Mutating a nanobody against a bacterial DUF1499 protein

The starting design was a 126-residue nanobody (VHH) that set all three CDR loops against a bacterial DUF1499 domain-containing protein. Structures were modelled, and whether a mutation strengthened, weakened or maintained binding was decided by computation, not experiment.

Target sequence: MNARTFTQLKRTFYGTFSVALALSLVACSGSRPAYLGSPQTALQLCPSSPNCVSSLDNEEESHKITPLPFQTAGTNSAKLSAAIERNPSAEIVVNTESYIYAEYTSDIMGYVDDVEFLIIPSQQRIDVRSASRLGHSDFGVNRQRIEQLRKQLSEN

Starting nanobody: QVQLVESGGGLVQAGDSLRLSCAASGRTDDINRVAWFRQAPGKEREFVAAISNFVGTQYYADSVRGRFTISKDNAKNTVNLRMNSLKSEDTAIYYCAARDPYRPGNLLQPSGYNYWGQGTQVTVSS

A model of the two together, with the target as the first chain:
Amino acid sequence: MNARTFTQLKRTFYGTFSVALALSLVACSGSRPAYLGSPQTALQLCPSSPNCVSSLDNEEESHKITPLPFQTAGTNSAKLSAAIERNPSAEIVVNTESYIYAEYTSDIMGYVDDVEFLIIPSQQRIDVRSASRLGHSDFGVNRQRIEQLRKQLSEN
Amino acid sequence: QVQLVESGGGLVQAGDSLRLSCAASGRTDDINRVAWFRQAPGKEREFVAAISNFVGTQYYADSVRGRFTISKDNAKNTVNLRMNSLKSEDTAIYYCAARDPYRPGNLLQPSGYNYWGQGTQVTVSS
């Protein structure tokens, strides 16, 4: 292997590695999952990572959280939307009478939590799923977020 | 594909009022939030106020709360900032900003916005 061939391999390797690493970091750091961004009729169970909470009945205890309190019929989407937007890091992406999806972005460099709410009048409950896109631990942020919303909804 | 044009800046005395306007054109149906930022000489661009599209929630920096009012005119596709009780420290270039709902970001930070106007100068003399 001569000096020209070795230098060319290094440049190509570094260039290829840098581009692949940058694309990987972007994909891991914040791309919206493809199924989010349109209304859903059911929530998915949490993955095994500890950065997800859900009110679905068959969740493992480490992921489980109580459903949000159902409001007066016909007012749930509006009241929940108002509570969500009290947090300036939240942006509502989907907003229907039965389903809300919001993104919460952390202050430091765009970590995103995806939060879904399913309003179920027949069961008098609001199911919720709050999950981080990236990382392993959320330091309790997803659970804390839902408990704050519970408090806000209980204030009338 | 969104264009933002600010207007209403000028030179005023301390205690005066001004009304800034931000006209949006292009594909404005994708805009979830509009904000005002400002940049004083030698300082970083800082958040002033924002208004959401769905609920109309108003957000204010502590330095302007109670003095400034953000409002939206949906018929004209404009967002207005009424600035009362102006102080010399309000002197800055004021920028209108908007965000694409497909790009997440903290709505109190410039990095949370991907469309920007050219800015309008507000100068408050004592």
């Amino acid at each position: 292997m001569n000096a020209r061939t070795f230098t060319q391999l290094k440049r190509t390797f570094y260039g290829t590695f840098s581009v692949a690493l940058a694309l990987s970091l972007v994909a891991c750091s914040g791309s919206r999952p493809a199924y989010l961004g349109s209304p859903q009729t059911a929530l998915q169970l949490c993955p095994s990572s500890p950065n997800c909470v859900s009110s679905l009945d068959n969740e493992e205890e480490s992921h489980k959280i109580t459903p949000l309190p159902f409001q007066t019929a016909g007012t749930n989407s509006a009241k929940l939307s108002a509570a969500i937007e009290r947090n300036p890091s939240a942006e509502i992406v989907v907003n229907t009478e039965s389903y809300i999806y919001a993104e919460y972005t952390s202050d430091i460099m765009g970590y995103v939590d995806d939060v879904e709410f399913l309003i179920i009048p027949s069961q008098q409950r609001i199911d919720v799923r709050s999950a981080s896109r990236l990382g392993h631990s959320d330091f309790g942020v997803n659970r804390q977020r839902i408990e704050q919303l519970r408090k806000q909804l209980s204030e009338n | 594909q969104v264009q933002l044009v600010e207007s209403g800046g000028g030179l005023v005395q301390a205690g005066d009022s001004l009304r800034l306007s931000c006209a949006a054109s292009g594909r404005t149906d994708d805009i979830n939030r509009v904000a005002w930022f400002r940049q004083a000489p030698g300082k970083e661009r800082e958040f002033v106020a924002a208004i959401s599209n769905f609920v109309g929630t108003q957000y204010y920096a502590d330095s302007v709360r109670g003095r400034f009012t953000i409002s939206k005119d949906n018929a004209k596709n404009t967002v207005n900032l009424r600035m009362n009780s102006l102080k010399s420290e309000d002197t800055a270039i004021y920028y209108c900003a908007a965000r694409d709902p497909y790009r997440p970001g903290n709505l109190l930070q410039p990095s949370g916005y991907n469309y920007w106007g050219q800015g309008t100068q507000v100068t408050v003399s004592s």

Residues are numbered sequentially along each chain, not by an antibody scheme. Nanobody CDR1 met Glu91 on a target strand. CDR2 hydrogen-bonded to Glu85 on a target helix and rested against Ile92 and Asn95. CDR3 reached Glu91 too, along with the target's Pro88, Thr105 and Asp107. Each step mutated the running best and was compared with it.

The first step, R99K in CDR3, was predicted to improve binding. Lysine kept the arginine's salt bridge and packing with target Glu91, while nanobody Arg33 gained contact with that glutamate and nanobody Asn106 bonded to the target's Thr105 backbone. The slimmer cation may have left its neighbours more room. R99K was carried forward.

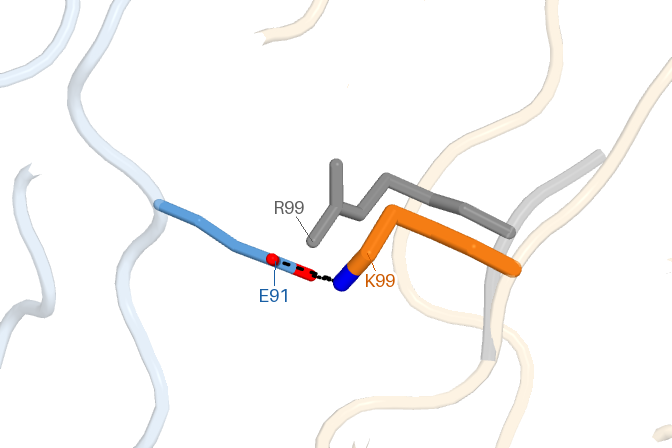
R99K beside target Glu91, with the old side chain gray, the new one orange and target residues blue. These views use one predicted model apiece and draw its polar contacts as dashes; the text goes by what most predictions agree on, which may be fewer bonds.

G105K, also in CDR3, brought a large predicted loss. The glycine's backbone had hydrogen-bonded to target Thr105, but with lysine the nanobody could not be placed reliably. Glycine fits tight spaces and adopts backbone angles that other residues resist, and either property could have mattered.

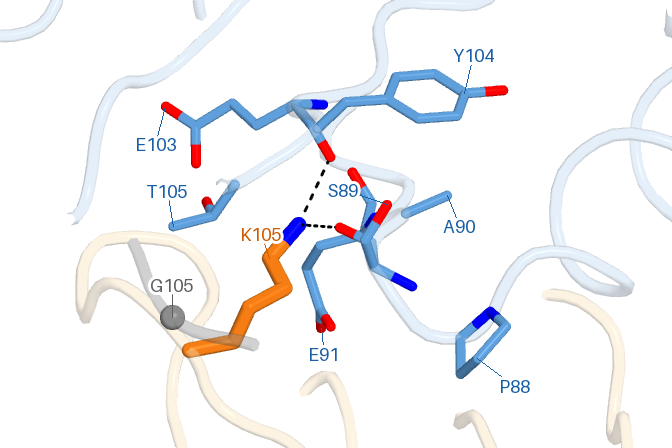
G105K among target residues including Pro88, Glu91 and Thr105.

Y59V in CDR2 with Y102R in CDR3 was predicted to be severely damaging. Nanobody Tyr59 had bonded to the target's Glu85 backbone and lain against Glu85 and Pro88, whereas Tyr102 only grazed target Arg32. No dependable pose emerged. Valine lacks tyrosine's reach and hydroxyl, though the two mutations could not be judged separately.

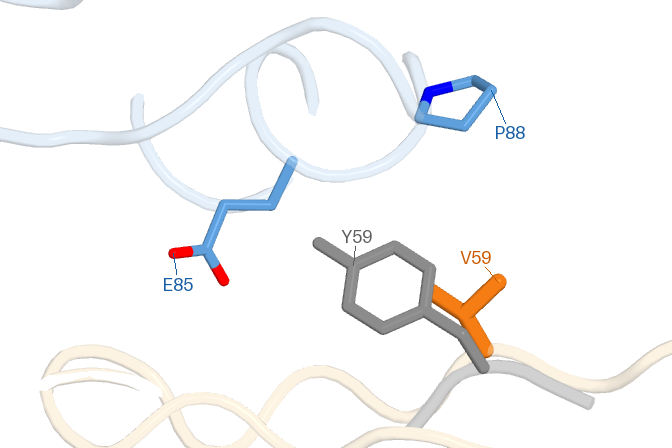
Y59V with target Glu85 and Pro88.

Predicted affinity was far lower with S52D in CDR2 and G105D, and the binding position became uncertain. Nanobody Ser52 had hydrogen-bonded to target Glu85, which an aspartate would probably repel. The second aspartate replaced the glycine that bonded to target Thr105, so either could have been responsible.

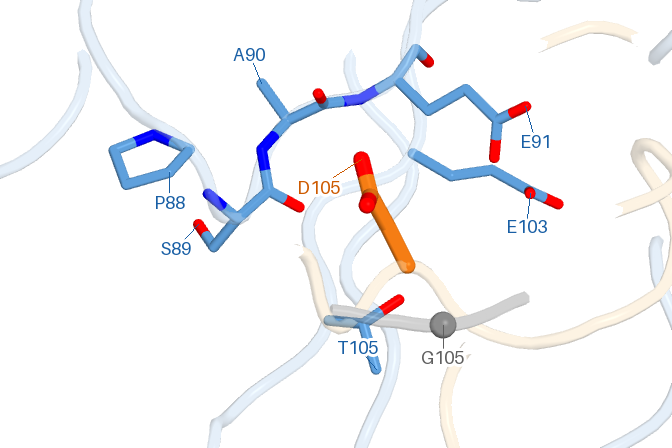
G105D laid onto the earlier design's pose, near target Pro88, Glu91 and Thr105.

The next step combined R33Y, V55L and L107Q, one in each CDR, and was far inferior by the score. Arg33 had formed a salt bridge with target Glu91, Val55 had touched the helix at Ser81 and Glu85, and Leu107 had met target Pro88 through packing and a backbone hydrogen bond. The variant had no convincing placement. Losing the positive charge beside Glu91 is one plausible cause.

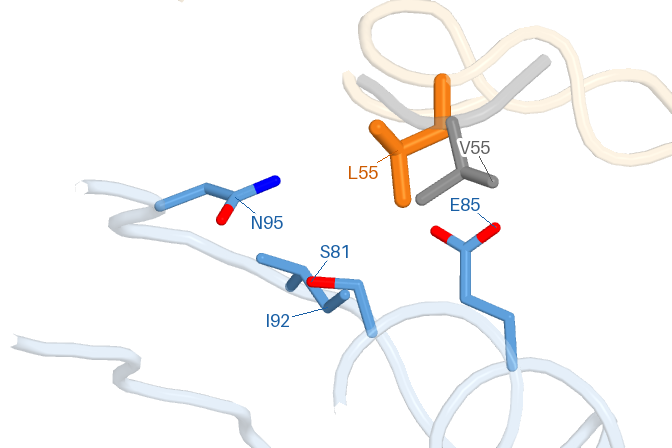
V55L laid onto the earlier design's pose, near target Ser81, Glu85, Ile92 and Asn95.

N32H in CDR1, S52Y and N106H in CDR3 together were predicted to impair binding heavily. The original residues had hydrogen-bonded to target Glu91, to Glu85, and to Thr105 and Asp107, respectively. The model could not settle on a complex. A tyrosine ring may have been too large for the serine's place, but no mutation was isolated.

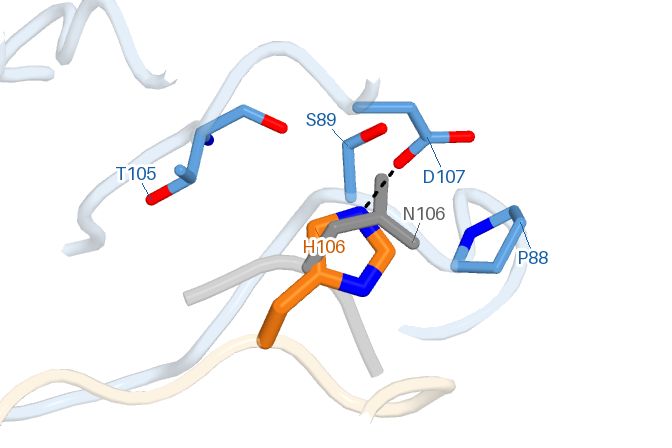
N106H with target Pro88, Ser89, Thr105 and Asp107.

P101V and L107A, both in CDR3, gave a predicted gain. Val101 kept the proline's backbone bond to target Arg32, and Ala107 kept both the backbone bond and the packing with target Pro88. Bonds made by the backbone can survive a change of side chain. The contacts did not explain the gain, since those acquired by nanobody Arg33 and Asn106 in the first step disappeared. Both mutations joined the running best.

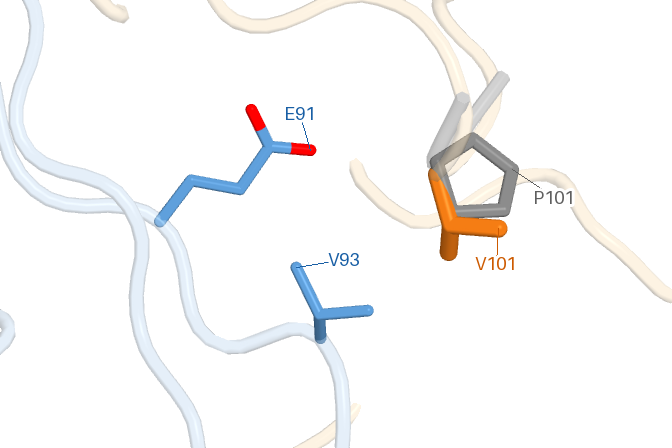
P101V near target Glu91 and Val93.

N32R was predicted to be tolerated, with no clear difference. The nanobody's asparagine had hydrogen-bonded to target Glu91; arginine leaned against it without forming a salt bridge, and nanobody Phe54 lost touch with target Val93. Opposite charges can be neighbours without pairing. The mutation was not adopted at this step.

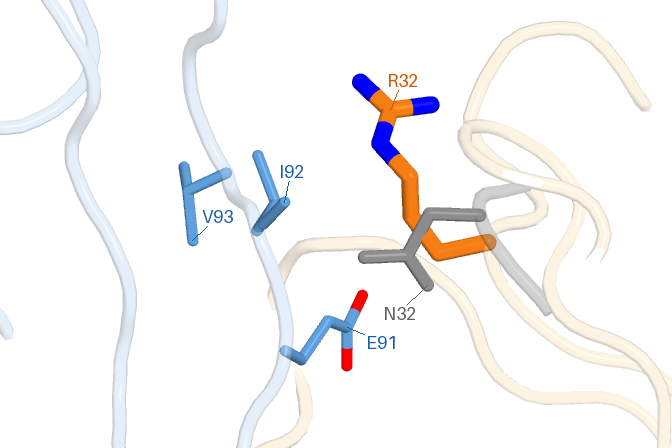
N32R with target Glu91, Ile92 and Val93.

F54W in CDR2 left predicted affinity about level. Phenylalanine had covered target Ile92, Val93 and Asn95. Tryptophan gave up Val93 but added a hydrogen bond to the Ile92 backbone, perhaps an even trade. The running best stood.

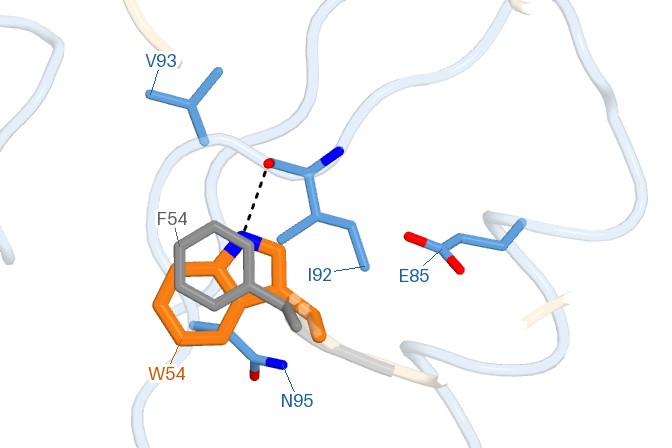
F54W with target Glu85, Ile92, Val93 and Asn95.

Changing CDR2 with S52R, T57G and Y59R produced a steep predicted loss. All three original residues had hydrogen-bonded to target Glu85, with Tyr59 reaching its backbone, and the variant found no trustworthy pose. Arginine complements glutamate in charge, but that was probably no substitute for well-placed hydroxyl groups.

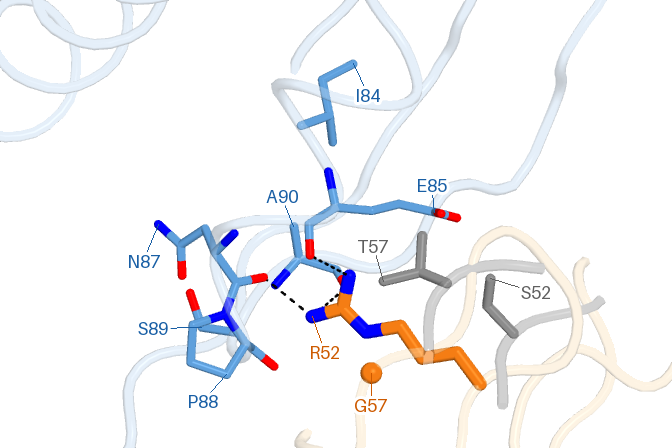
S52R and T57G near target residues including Glu85, Pro88 and Ala90.

N32W, F54S and Y59H were predicted to be strongly damaging as a set. Trp32 exchanged the hydrogen bond to target Glu91 for contact with Val93. Ser54 left the strand to bond with target Glu85, and nanobody Val55 lost target Ser81. His59 retained the tyrosine's contacts. The rearranged interface may have fitted less well, though no one mutation could be blamed.

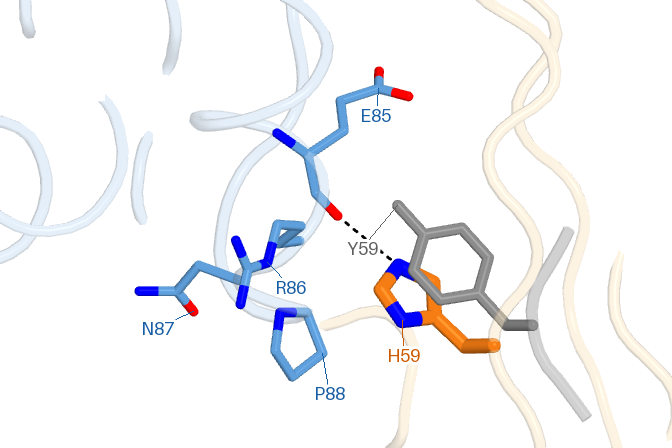
Y59H with target Glu85, Arg86, Asn87 and Pro88.

F54T alone was roughly neutral by the score. Threonine held on to target Ile92 while giving up Val93 and Asn95, which suggests that an aromatic ring was dispensable here. It was not carried forward.

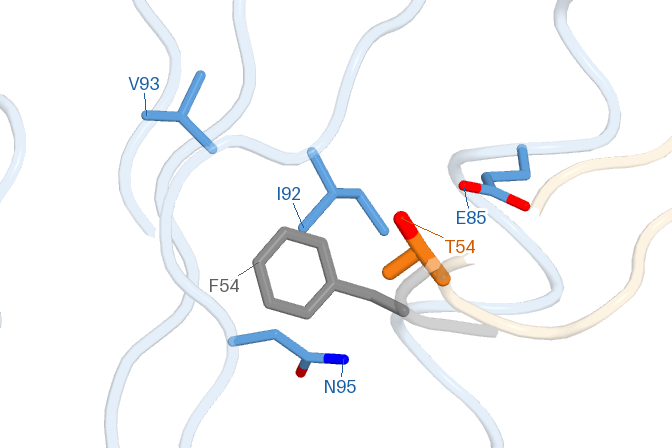
F54T with target Glu85, Ile92, Val93 and Asn95.

With Y59K, predicted affinity was much lower. Lysine still bonded to the target's Glu85 backbone and touched Pro88, but nanobody Lys99 lost its salt bridge to Glu91 and Ala107 lost its packing with Pro88. Tyrosine's rigid ring may have helped position the wider interface, a role that its own contacts would not reveal.

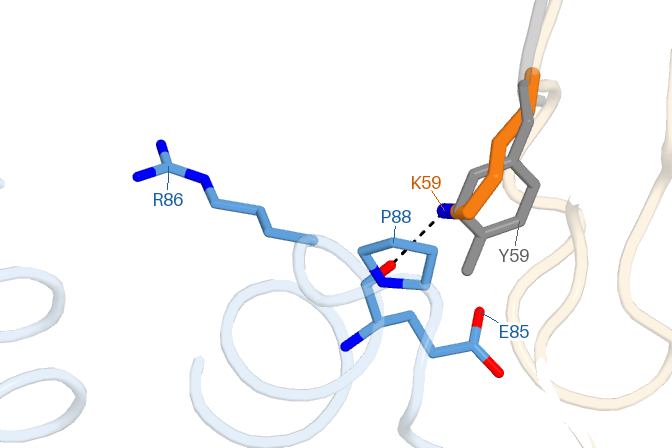
Y59K with target Glu85, Arg86 and Pro88.

N106H, now on its own, was predicted to be advantageous. Like the asparagine, histidine touched target Pro88 and Ser89 and hydrogen-bonded to Asp107, but it also lay against Asp107, and the pose shifted. Its ring probably offered more surface while remaining polar. The mutation was kept, showing that a member of a losing combination can deserve a separate test.

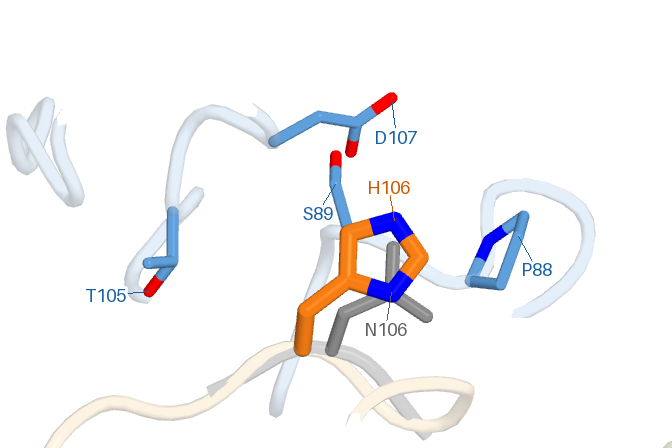
N106H beside target Pro88, Ser89, Thr105 and Asp107.

N53L and V55L in CDR2, with Q109R in CDR3, were superior by the score. Position 53 had no stable target contact before or after, and Leu55 kept valine's place against target Ser81 and Glu85. Gln109 had hardly reached target Asp107, whereas arginine lay against it and formed a salt bridge. That pairing is an appealing explanation, although it was not isolated. The pose moved again: nanobody Pro104 gained target Glu103, Asn32 and Arg33 lost interactions with Glu91, and Phe54 lost Val93. All three mutations were retained.

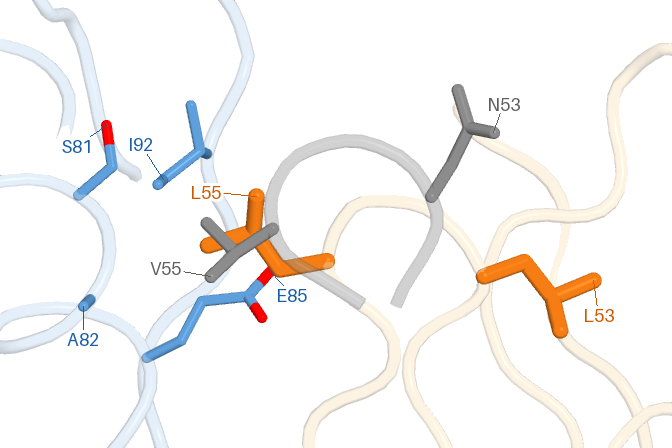
V55L and N53L near target Ser81, Ala82, Glu85 and Ile92.

F54H with G105Y was predicted to impair binding greatly, and no credible pose remained. Phe54 had rested on target Ile92 and Asn95, and Gly105 had bonded to target Thr105. Since position 54 had accepted quite different side chains, the bulky replacement for glycine was the likelier cause.

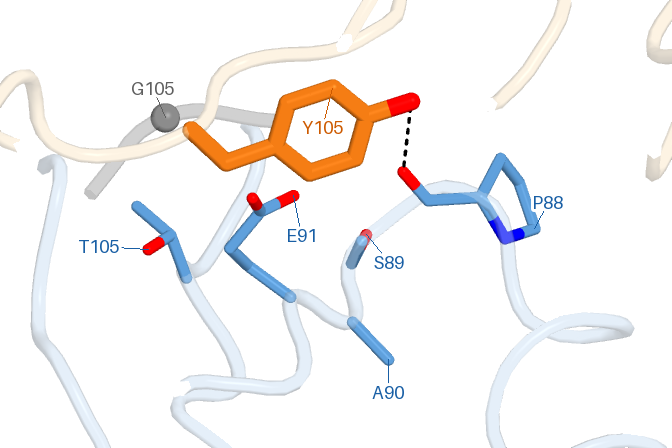
G105Y near target residues including Pro88, Glu91 and Thr105.

Predicted affinity was higher with N32R and V34M in CDR1 plus F54L. The new arginine again traded a hydrogen bond for packing on target Glu91, Leu54 kept Ile92 but not Asn95, and position 34 still made no lasting target contact. Nanobody Arg33 recovered its salt bridge to Glu91, and Val101 engaged target Arg32 and Val93, while Pro104 lost Glu103. The benefit may have come indirectly, through the seating of the loops. The three mutations entered the running best together.

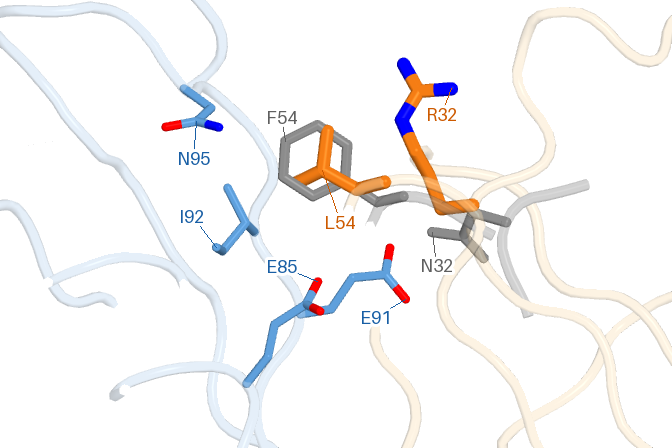
F54L and N32R with target Glu85, Glu91, Ile92 and Asn95.

G105A was inferior by the score. Alanine preserved the backbone hydrogen bond to target Thr105, so a lost contact was not the explanation. Even a methyl group may have crowded the site or strained the loop, consistent with the larger losses in every variant with a bigger residue here.

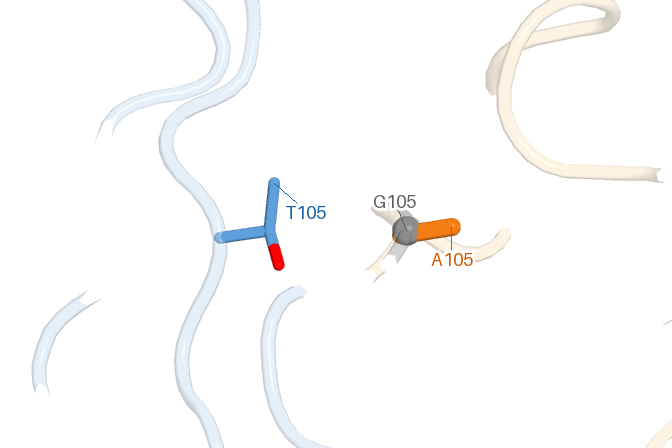
G105A beside target Thr105.

The best design overall carried N32R, V34M, N53L, F54L, V55L, R99K, P101V, N106H, L107A and Q109R. It was far superior to the start by the score, and its interface was modelled with confidence.

Final nanobody: QVQLVESGGGLVQAGDSLRLSCAASGRTDDIRRMAWFRQAPGKEREFVAAISLLLGTQYYADSVRGRFTISKDNAKNTVNLRMNSLKSEDTAIYYCAAKDVYRPGHALRPSGYNYWGQGTQVTVSS

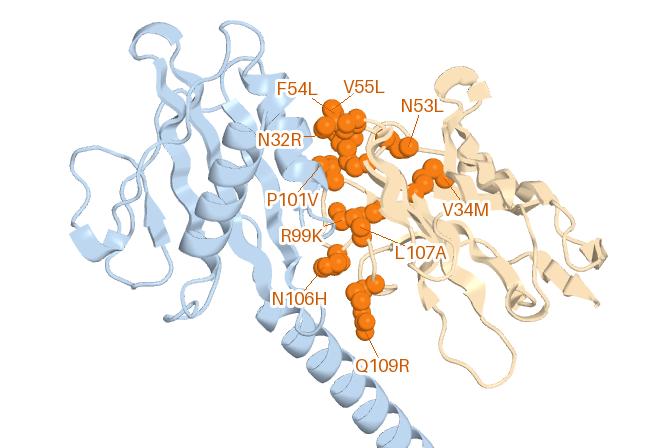
The final complex, with the target pale blue, the nanobody pale orange and side chains that differ from the start as orange spheres.

For this target, the predictions favor matching each acidic residue with a suitable partner. Target Glu91 took salt bridges from nanobody Arg33 and Lys99, and target Asp107 took one from Arg109, with His106 alongside. Target Glu85 was instead served by the neutral hydroxyls of Ser52 and Thr57, with Tyr59 bonding to its backbone. Target Pro88 was surrounded by nanobody Tyr59, His106, Ala107 and Leu108. Leucines at 54 and 55 suited target Ile92 and the helix, though position 54 was permissive.

The predictions argue most clearly against replacing nanobody Gly105 or Tyr59, where single mutations were damaging even with the local hydrogen bond intact. They also discourage charged or bulky residues at 52 and removing the charge at 33, although that evidence came only from combined mutations.